The target is a DUF6894 domain-containing protein from Lichenibacterium, possibly just one domain of it: MPRYFFHRTDGDFDPDREGTELPNLNAARLEAIRYAAETVKDSPDQIWSSTPFRIEVSDDTGMLLSTVIILEIEAPAARGLRGSQVPDFAGR

The starting binder is an antibody Fv: VH: QVQLRESGPGLVKPSQTLSLTCTVSGDSVTTDGYFWNWIRQRPGRGLEWIGYIHSSGGTKYNPSLRSRIAISLETAKNQLSLRLSSVSAADTAIYYCARAGVAGVDDQAHIYIDFWGQGTLVTVSS VL: DIQMTQSPSSLSASVGDRVTITCRASHNISKFLNWYQQKPGKAPKLLIYAASNLHSGVPSRFSGSGSRTDFTLTISSLQPEDFAAYYCQQDKSSSWTFGQGTRLEIK

Folding the sequences together gives this model.
């Protein structure tokens, strides 16, 4: 089975040194989506870095095969509200 | 053949920010899979890794310097840059930029620095 | 942080000698170890990656061995151009570290 490498970036870069054997590229693409979702779930504020959050799938030479990007885009109307507490039903 | 050349001021005053630029020729800083590094060598000392920026834009920094480092790519000029804030005499060194590539060995991804710039001396002194 | 300790810190040898330089990692780094040569006034250059793989264009008198924590660089028959500083470097962890270096001098 081919071996795919799943590199993570969000400001920091975390290369996959071990890789994972998967049957084909479509399987690797799905695995990258799972990794991205699980990683962001644990620390969702990491997508606010200056570099978009990415999972990059590569072969063992570093050749890029697929990229998963997670973005949150602030609407222009919301500028100046940063640092406010997120409202909850308790009024904060 | 890829070539790297460091440039910047040779003298920086204490507490200021050191800014260096590395111009890359013969390849693009956005070519997939490469790591663009800064490494320094303080007088009478060995090599010290400062950090890298990967072709994706992700960075990794030496923990002992992390709060003071910013590495970035300027893709329009095919350059990488180093900013090191709040310098002191301890930051006097030869600064190298360098490229690292990847090879698969025994089913693992190995990273190694295969091209180095000539280095530029930065002195921190009043 | 993974500390890399080289031994000896310096040595003198004659042309034709067999020279061995060691590198010890504070943690198991598998084979994630590279060797570099730095001649006076010049930038380092890669000799060996992945503990034992010779980089393109490096003379066959250079060899590397080891895994886990203990690594060796060997020069089988020392040549005049081999008098330089030698550094090991681990790429296992998220923070790359070099050994302190070994200066090889002519005797």
């Amino acid at each position: 089975m081919p071996r795919y490498f799943f590199h993570r970036t969000d400001g920091d870069f975390d290369p996959d040194r071990e890789g994972t054997e998967l049957p084909n590229l479509n399987a690797a693409r799905l695995e990258a989506i799972r990794y991205a979702a699980e990683t962001v779930k644990d620390s969702p504020d990491q997508i606010w870095s200056s570099t978009p959050f990415r999972i990059e799938v590569s072969d063992d030479t570093g050749m890029l095969l697929s990229t998963v990007i997670i973005l949150e885009i602030e609407a222009p109307a919301a500028r100046g509200l940063r640092g406010s507490q997120v409202p909850d039903f308790a009024g904060r | 053949q890829v070539q790297l050349r460091e440039s910047g001021p040779g003298l920086v005053k204490p507490s200021q920010t050191l800014s260096l630029t590395c111009t890359v020729s013969g390849d693009s800083v956005t070519t997939d899979g490469y790591f663009w590094n800064w490494i320094r060598q303080r007088p009478g000392r060995g090599l010290e890794w400062i950090g890298y920026i990967h072709s994706s834009g992700g960075t990794k920094y030496n923990p002992s310097l992390r709060s003071r480092i910013a590495i970035s790519l300027e893709t329009a000029k095919n350059q990488l840059s180093l900013r090191l804030s709040s310098v002191s005499a301890a930051d006097t060194a030869i600064y190298y930029c360098a490229r690292a590539g990847v090879a698969g060995v025994d089913d693992q991804a190995h990273i190694y620095i295969d091209f180095w710039g000539q280095g530029t001396l930065v002195t921190v002194s009043s | 942080d993974i500390q890399m300790t080289q031994s000896p810190s310096s040595l003198s040898a004659s042309v034709g000698d067999r020279v061995t330089i060691t590198c010890r990692a504070s943690h198991n780094i598998s084979k994630f170890l590279n060797w570099y040569q730095q001649k006076p006034g010049k930038a380092p250059k890669l000799l060996i990656y992945a503990a034992s793989n010779l980089h393109s264009g490096v003379p066959s008198r250079f060899s590397g061995s080891g895994s886990r924590t203990d690594f060796t660089l060997t020069i089988s028959s020392l040549q005049p151009e081999d008098f330089a500083a030698y550094y090991c470097q681990q790429d296992k962890s998220s923070s790359w570290t070099f050994g302190q270096g070994t200066r090889l001098e002519i005797k």

Binder residues carry H: for the heavy chain or L: for the light, and target residues have no prefix. Numbering runs sequentially along each chain rather than following an antibody scheme.

The site is mostly loops, with a few strand residues beside them. H:Phe35, H:Tyr52 and H:His54 gather around the target's Phe13, while CDR-H3 and the light chain meet at Arg17. CDR-H3 also reaches Asp60 and Thr61.

All structures here, and all verdicts on whether binding improves, weakens or holds, are computed rather than measured. Each trial mutates the current lead, the best design so far.

## Trial 1: H:56 and H:111

What happens with H:Ser56 to Tyr and H:Ile111 to Glu?

Result: The variant is far inferior to the starting design by the score, and no reliable binding pose emerges. H:Ser56 originally grazes Thr9, Phe13, Arg54 and Glu56, and H:Ile111 rests against Pro15 and Arg17. A large ring may crowd the first spot, or a charge may spoil the packing at the second.

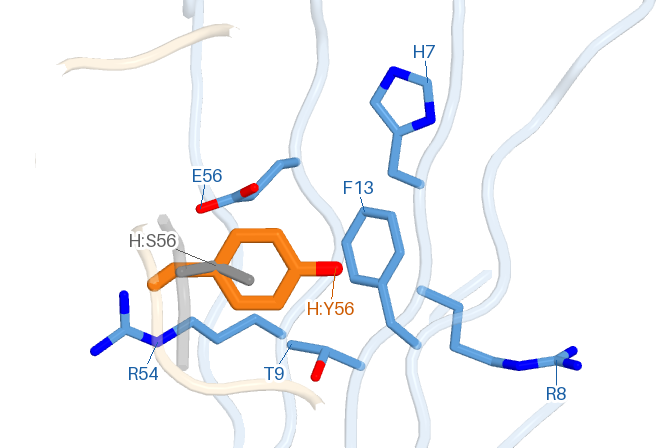
H:Ser56 to Tyr, overlaid on the earlier pose near Thr9, Phe13, Arg54 and Glu56, with the old side chain gray, the new one orange and target residues blue. Dashes in these pictures mark polar contacts in a single prediction; the text counts only contacts that most of the models share.

## Trial 2: H:59 and H:103

Do H:Thr59 to Val and H:Ala103 to Met make a difference?

Result: The score is about level, so the starting design stays. Valine lacks the hydroxyl that bonds to Gly11, and the backbone hydrogen bonds with Gly11 and Phe13 disappear too. Methionine only brushes Asp60 and Thr61. The contacts do not explain why the lost bonds cost so little.

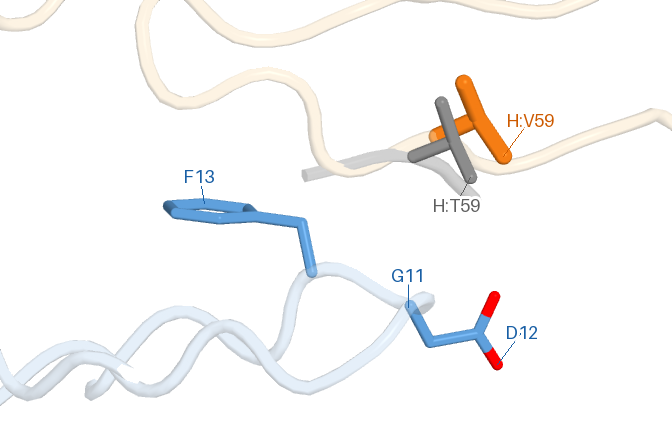
H:Thr59 to Val beside Gly11, Asp12 and Phe13.

## Trial 3: H:104 and H:107

How do H:Gly104 to Phe and H:Asp107 to Ser fare?

Result: By the score, this pair is far inferior. In the current lead, the glycine shares a backbone hydrogen bond with Asp60, and the aspartate lies against Arg3. The variant cannot be placed with confidence, so either a poorly fitting phenyl ring or the loss of an acid beside Arg3 could be responsible.

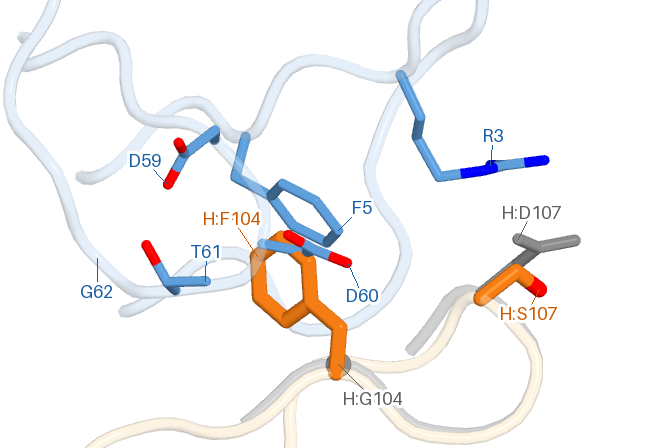
H:Gly104 to Phe and H:Asp107 to Ser, overlaid on the earlier pose near Arg3, Phe5 and Asp60.

## Trial 4: H:56

What does H:Ser56 to Gln do alone?

Result: It gives a far inferior design by the score. The serine's light contacts give way to an uncertain pose, and this time a single mutation is the cause. The space between Thr9, Phe13, Arg54 and Glu56 probably cannot take a long side chain.

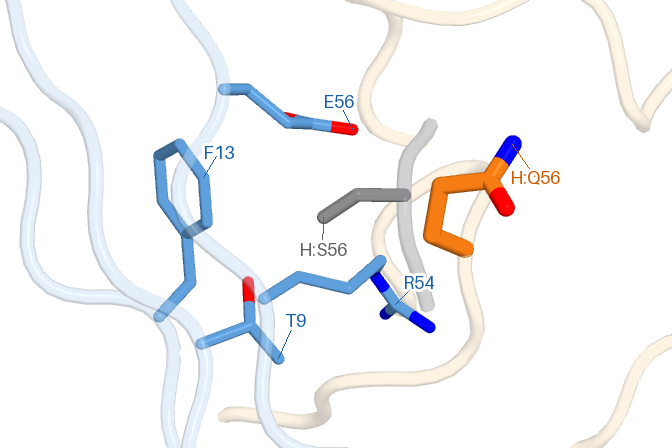
H:Ser56 to Gln among Thr9, Phe13, Arg54 and Glu56.

## Trial 5: H:59 and L:32

What if H:Thr59 to Val comes with L:Phe32 to Gln?

Result: The score rates the combination far inferior, and its pose is unresolved. The same valine is tolerated in trial 2, so suspicion falls on the light chain mutation, though it is not tested alone. L:Phe32 lies against Arg17, and an aromatic face generally suits arginine's flat, charged end better than an amide does.

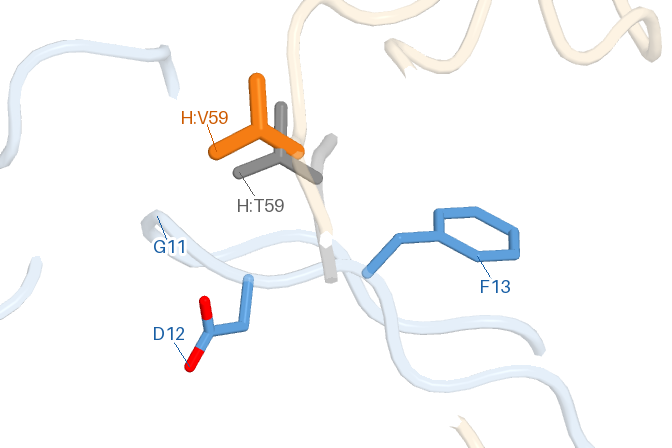
H:Thr59 to Val with Gly11, Asp12 and Phe13.

## Trial 6: H:102

Does H:Val102 to Thr change anything?

Result: It is superior by the score and becomes the current lead. Valine presses on Thr61, whereas the similarly shaped threonine only skims Thr61 and Gly62. Elsewhere, H:Ser56 settles against Thr9 and H:Lys60 against Asp12, although H:Asp32 approaches the like-charged Glu56. The local contacts do not explain the gain, which may reflect a small shift of the whole interface.

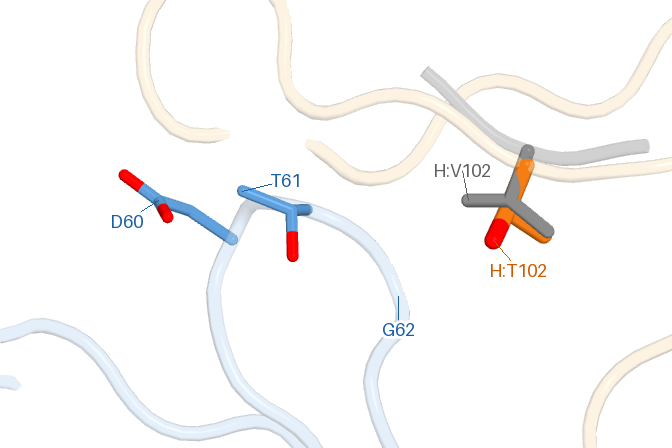
H:Val102 to Thr next to Asp60, Thr61 and Gly62.

## Trial 7: L:91

How does the current lead respond to L:Asp91 to Ser?

Result: The mutant is inferior by the score. Serine keeps the backbone hydrogen bond to Arg17 and adds one from its side chain, but the salt bridge is gone. A neutral hydroxyl seems an incomplete substitute for a negative charge here.

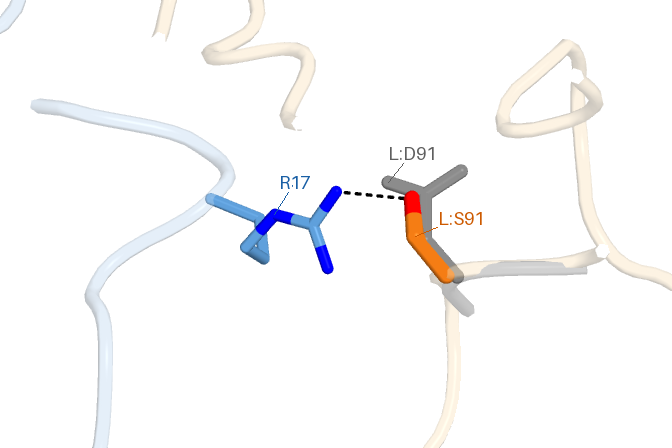
L:Asp91 to Ser beside Arg17.

## Trial 8: H:109

What comes of H:Ala109 to Tyr?

Result: Tyrosine proves superior by the score and is carried forward. It preserves alanine's backbone hydrogen bonds to Arg17 and its packing with Phe5 and Arg17, then extends to His7 and Pro15. The ring probably covers surface that a methyl group cannot reach. Meanwhile, H:Lys60 gains a salt bridge with Asp14, and H:Ile111 loses its packing against Arg17.

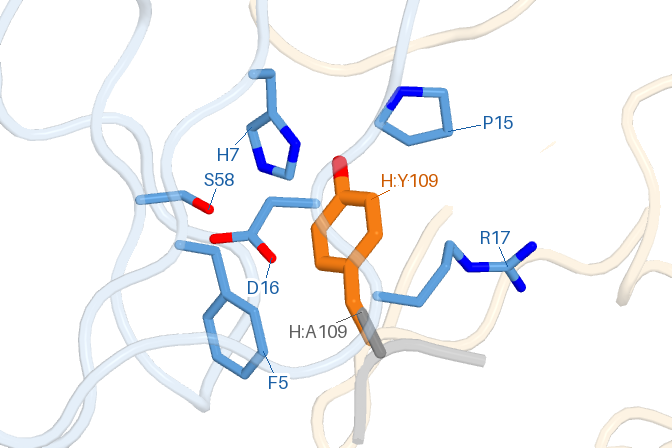
H:Ala109 to Tyr among Phe5, His7, Pro15 and Arg17.

## Trial 9: H:35 and L:91

Where do H:Phe35 to Leu and L:Asp91 to Leu leave the design?

Result: They leave it inferior by the score. H:Leu35 still meets Phe13, but L:Leu91 cannot form the salt bridge with Arg17, and L:Lys92 loses its backbone hydrogen bond to that arginine. New contacts from H:Tyr52 to the Phe13 backbone and from H:Ser56 to Arg54 do not make up the difference. The missing charge fits trial 7, though the missing ring may also matter.

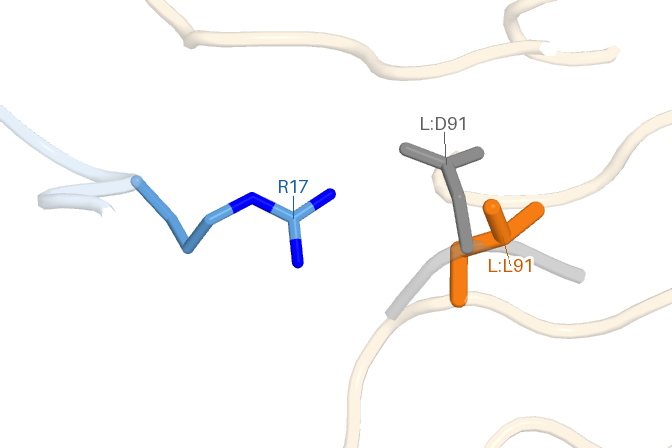
L:Asp91 to Leu beside Arg17.

## Trial 10: H:103 and H:104

What about H:Ala103 to Arg with H:Gly104 to His?

Result: By the score the pair is superior, and both mutations enter the current lead. Histidine lies against Phe5 and Asp60, replacing glycine's backbone hydrogen bond with one from its side chain to the Asp60 backbone. The arginine finds no lasting partner. H:Gln108 gains packing with Glu18, H:Ile111 returns to Arg17, and H:Asp107 is no longer close to the like-charged Glu21. A ring that both packs and bonds is a plausible benefit, but this trial does not isolate it.

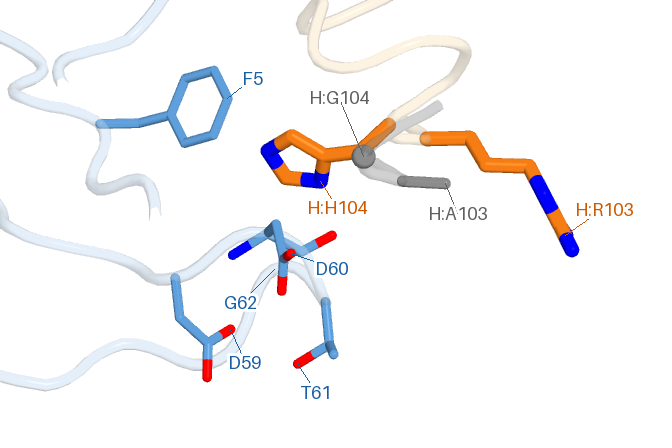
H:Ala103 to Arg and H:Gly104 to His near Phe5, Asp60 and Thr61.

## Trial 11: H:56 and H:109

How do H:Ser56 to Phe and H:Tyr109 to Lys compare with the current lead?

Result: They are far inferior by the score, with no dependable pose. H:Ser56 by now hydrogen-bonds to Thr9, which a bulky phenylalanine side chain cannot do. Lysine removes the tyrosine's broad packing surface and would bring a positive charge near Arg17. Either could be damaging.

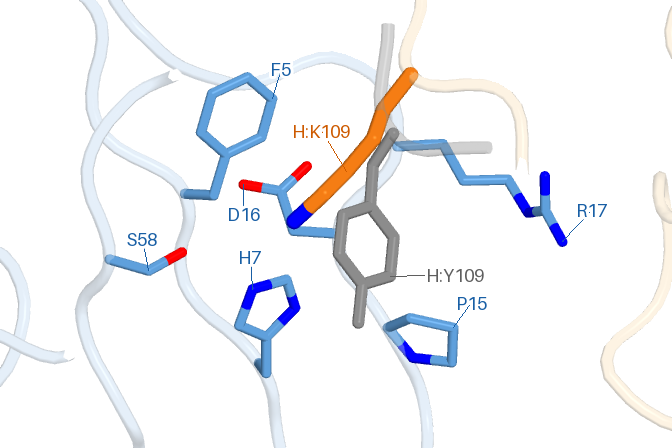
H:Tyr109 to Lys with Phe5, His7, Pro15 and Arg17.

## Trial 12: H:52

What is the effect of H:Tyr52 to Leu?

Result: Leucine comes out far inferior by the score. Tyrosine sits against Phe13, while its replacement makes no consistent contact. H:Ser56 also loses its packing with Thr9, and H:Thr59 its side-chain bond to Gly11. Being hydrophobic is apparently not enough, and the ring may help seat the whole CDR-H2 loop.

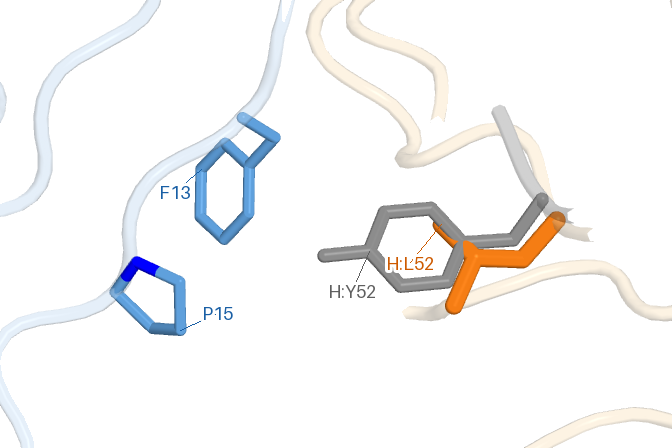
H:Tyr52 to Leu near Phe13 and Pro15.

## Trial 13: H:58 and H:59

What follows from H:Gly58 to Thr and H:Thr59 to Ile?

Result: The score marks this variant as far inferior, and its placement is uncertain. In the current lead, the glycine skims the loop from Gly11 to Phe13, where H:Thr59 makes its backbone hydrogen bonds. Added bulk at either position might keep the two backbones apart.

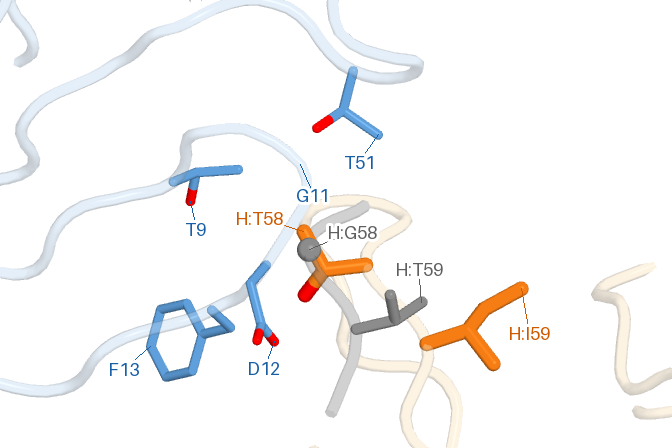
H:Gly58 to Thr and H:Thr59 to Ile beside Thr9, Gly11, Asp12 and Phe13.

## Trial 14: H:56 and H:103

How does H:Ser56 to Thr fare alongside H:Arg103 to Ala?

Result: Together they are superior by the score, and both are kept. Threonine retains the hydrogen bond and packing with Thr9 and also reaches Arg54. H:Ile111 gains packing with Pro15, while H:Lys60 loses it with Asp12. Neither residue at H:103 holds a target contact, so threonine's extra methyl is a tempting explanation, although the return to alanine may contribute.

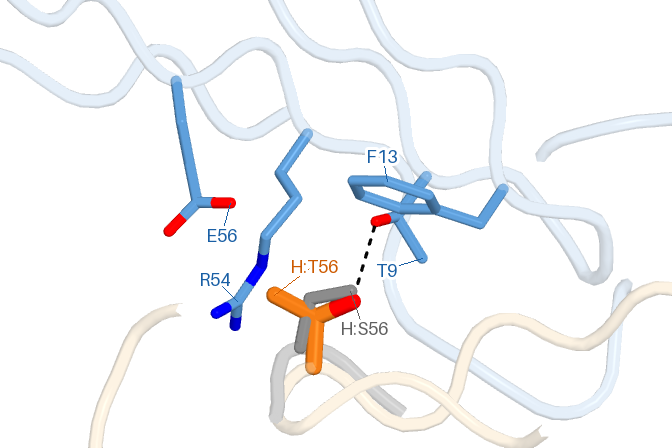
H:Ser56 to Thr among Thr9, Phe13, Arg54 and Glu56.

## Trial 15: H:102 and H:108

Do H:Thr102 to Val and H:Gln108 to Glu shift the outcome?

Result: The design becomes inferior by the score. Glutamine packs with and hydrogen-bonds to Glu18, whereas glutamate loses both contacts and sets two negative charges side by side. H:Ile111 also slips off Pro15. Repulsion is a likely factor, but the valine, though it makes no stable contact, undoes the favorable mutation of trial 6.

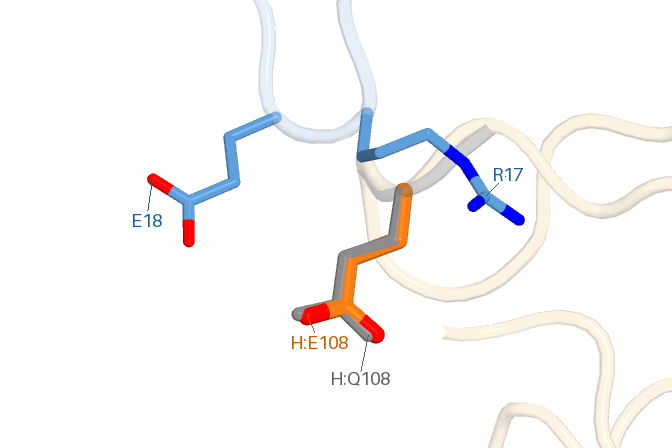
H:Gln108 to Glu near Arg17 and Glu18.

## Trial 16: H:59

What does H:Thr59 to Ser bring?

Result: The two designs are comparable by the score, so threonine stays. Serine keeps the backbone hydrogen bonds with Gly11 and Phe13 but drops the side-chain bond to Gly11, which suggests that this bond adds little.

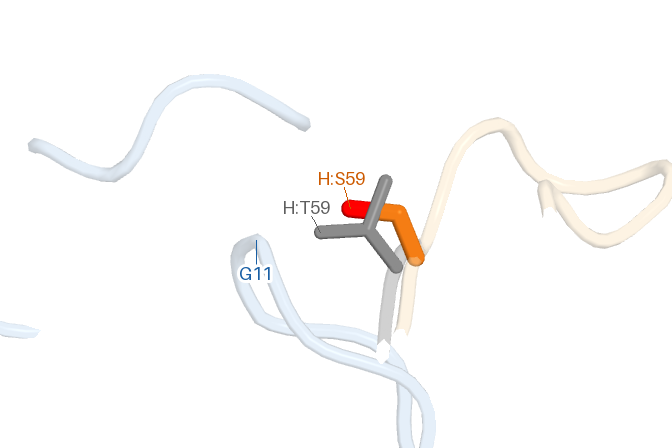
H:Thr59 to Ser beside Gly11.

## Trial 17: H:52

How does H:Tyr52 to Asn turn out?

Result: Asparagine is inferior by the score and is not kept. The packing against Phe13 vanishes, H:Thr59 loses its side-chain bond to Gly11 and its backbone bond with Phe13, and H:Ile111 leaves Pro15. H:Lys60 does regain packing with Asp12. As with leucine, removing the ring seems to unsettle its neighbors.

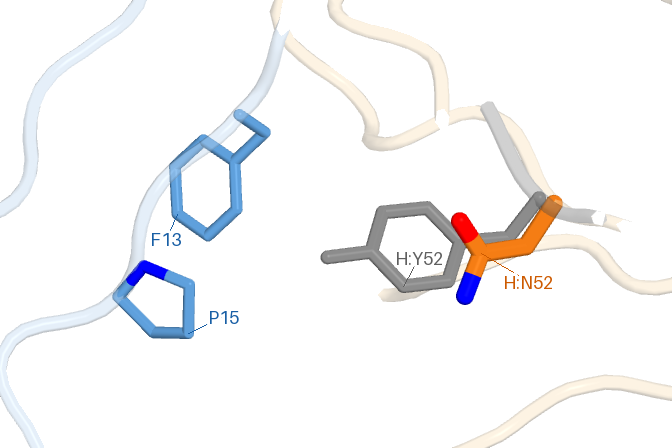
H:Tyr52 to Asn near Phe13 and Pro15.

## The final design

The best design overall comes from trial 14: VH: QVQLRESGPGLVKPSQTLSLTCTVSGDSVTTDGYFWNWIRQRPGRGLEWIGYIHSTGGTKYNPSLRSRIAISLETAKNQLSLRLSSVSAADTAIYYCARAGTAHVDDQYHIYIDFWGQGTLVTVSS VL: DIQMTQSPSSLSASVGDRVTITCRASHNISKFLNWYQQKPGKAPKLLIYAASNLHSGVPSRFSGSGSRTDFTLTISSLQPEDFAAYYCQQDKSSSWTFGQGTRLEIK

It carries H:Ser56 to Thr, H:Val102 to Thr, H:Gly104 to His and H:Ala109 to Tyr. It is far superior to the start by the score, and its interface is predicted with confidence.

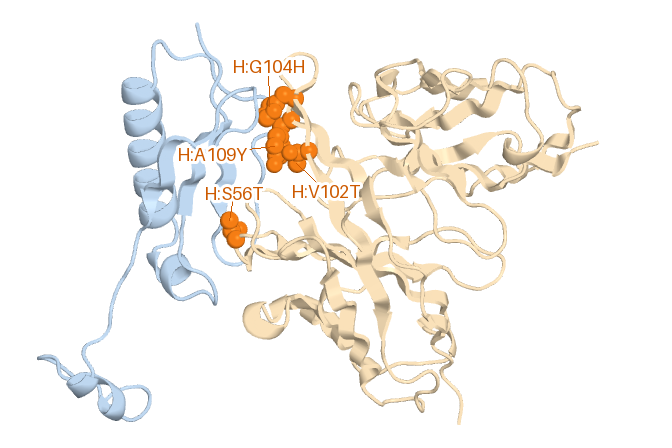
The final complex, with the target pale blue, the binder pale orange and the side chains that differ from the start as orange spheres.

## What this target wants

The predictions favor a binder built around Phe13 and Arg17. Phe13 is met by the rings of H:Phe35, H:Tyr52 and H:His54, with the clearest evidence for the tyrosine. Arg17 is best served by a negative charge at L:91, with L:Phe32 and H:Ile111 packed alongside. Tyrosine at H:109 extends that patch across Phe5, His7 and Pro15.

Around these anchors, the favored designs have a small hydroxyl side chain at H:56, threonine at H:102, histidine at H:104 and neutral glutamine at H:108, though the last two are tested only in paired mutations. H:103 appears permissive, and H:59 tolerates serine or valine.

The predictions argue against long or bulky residues at H:56, enlarging H:58 and H:59 together, placing an acid opposite Glu18, and giving up either the ring at H:52 or the salt bridge to Arg17.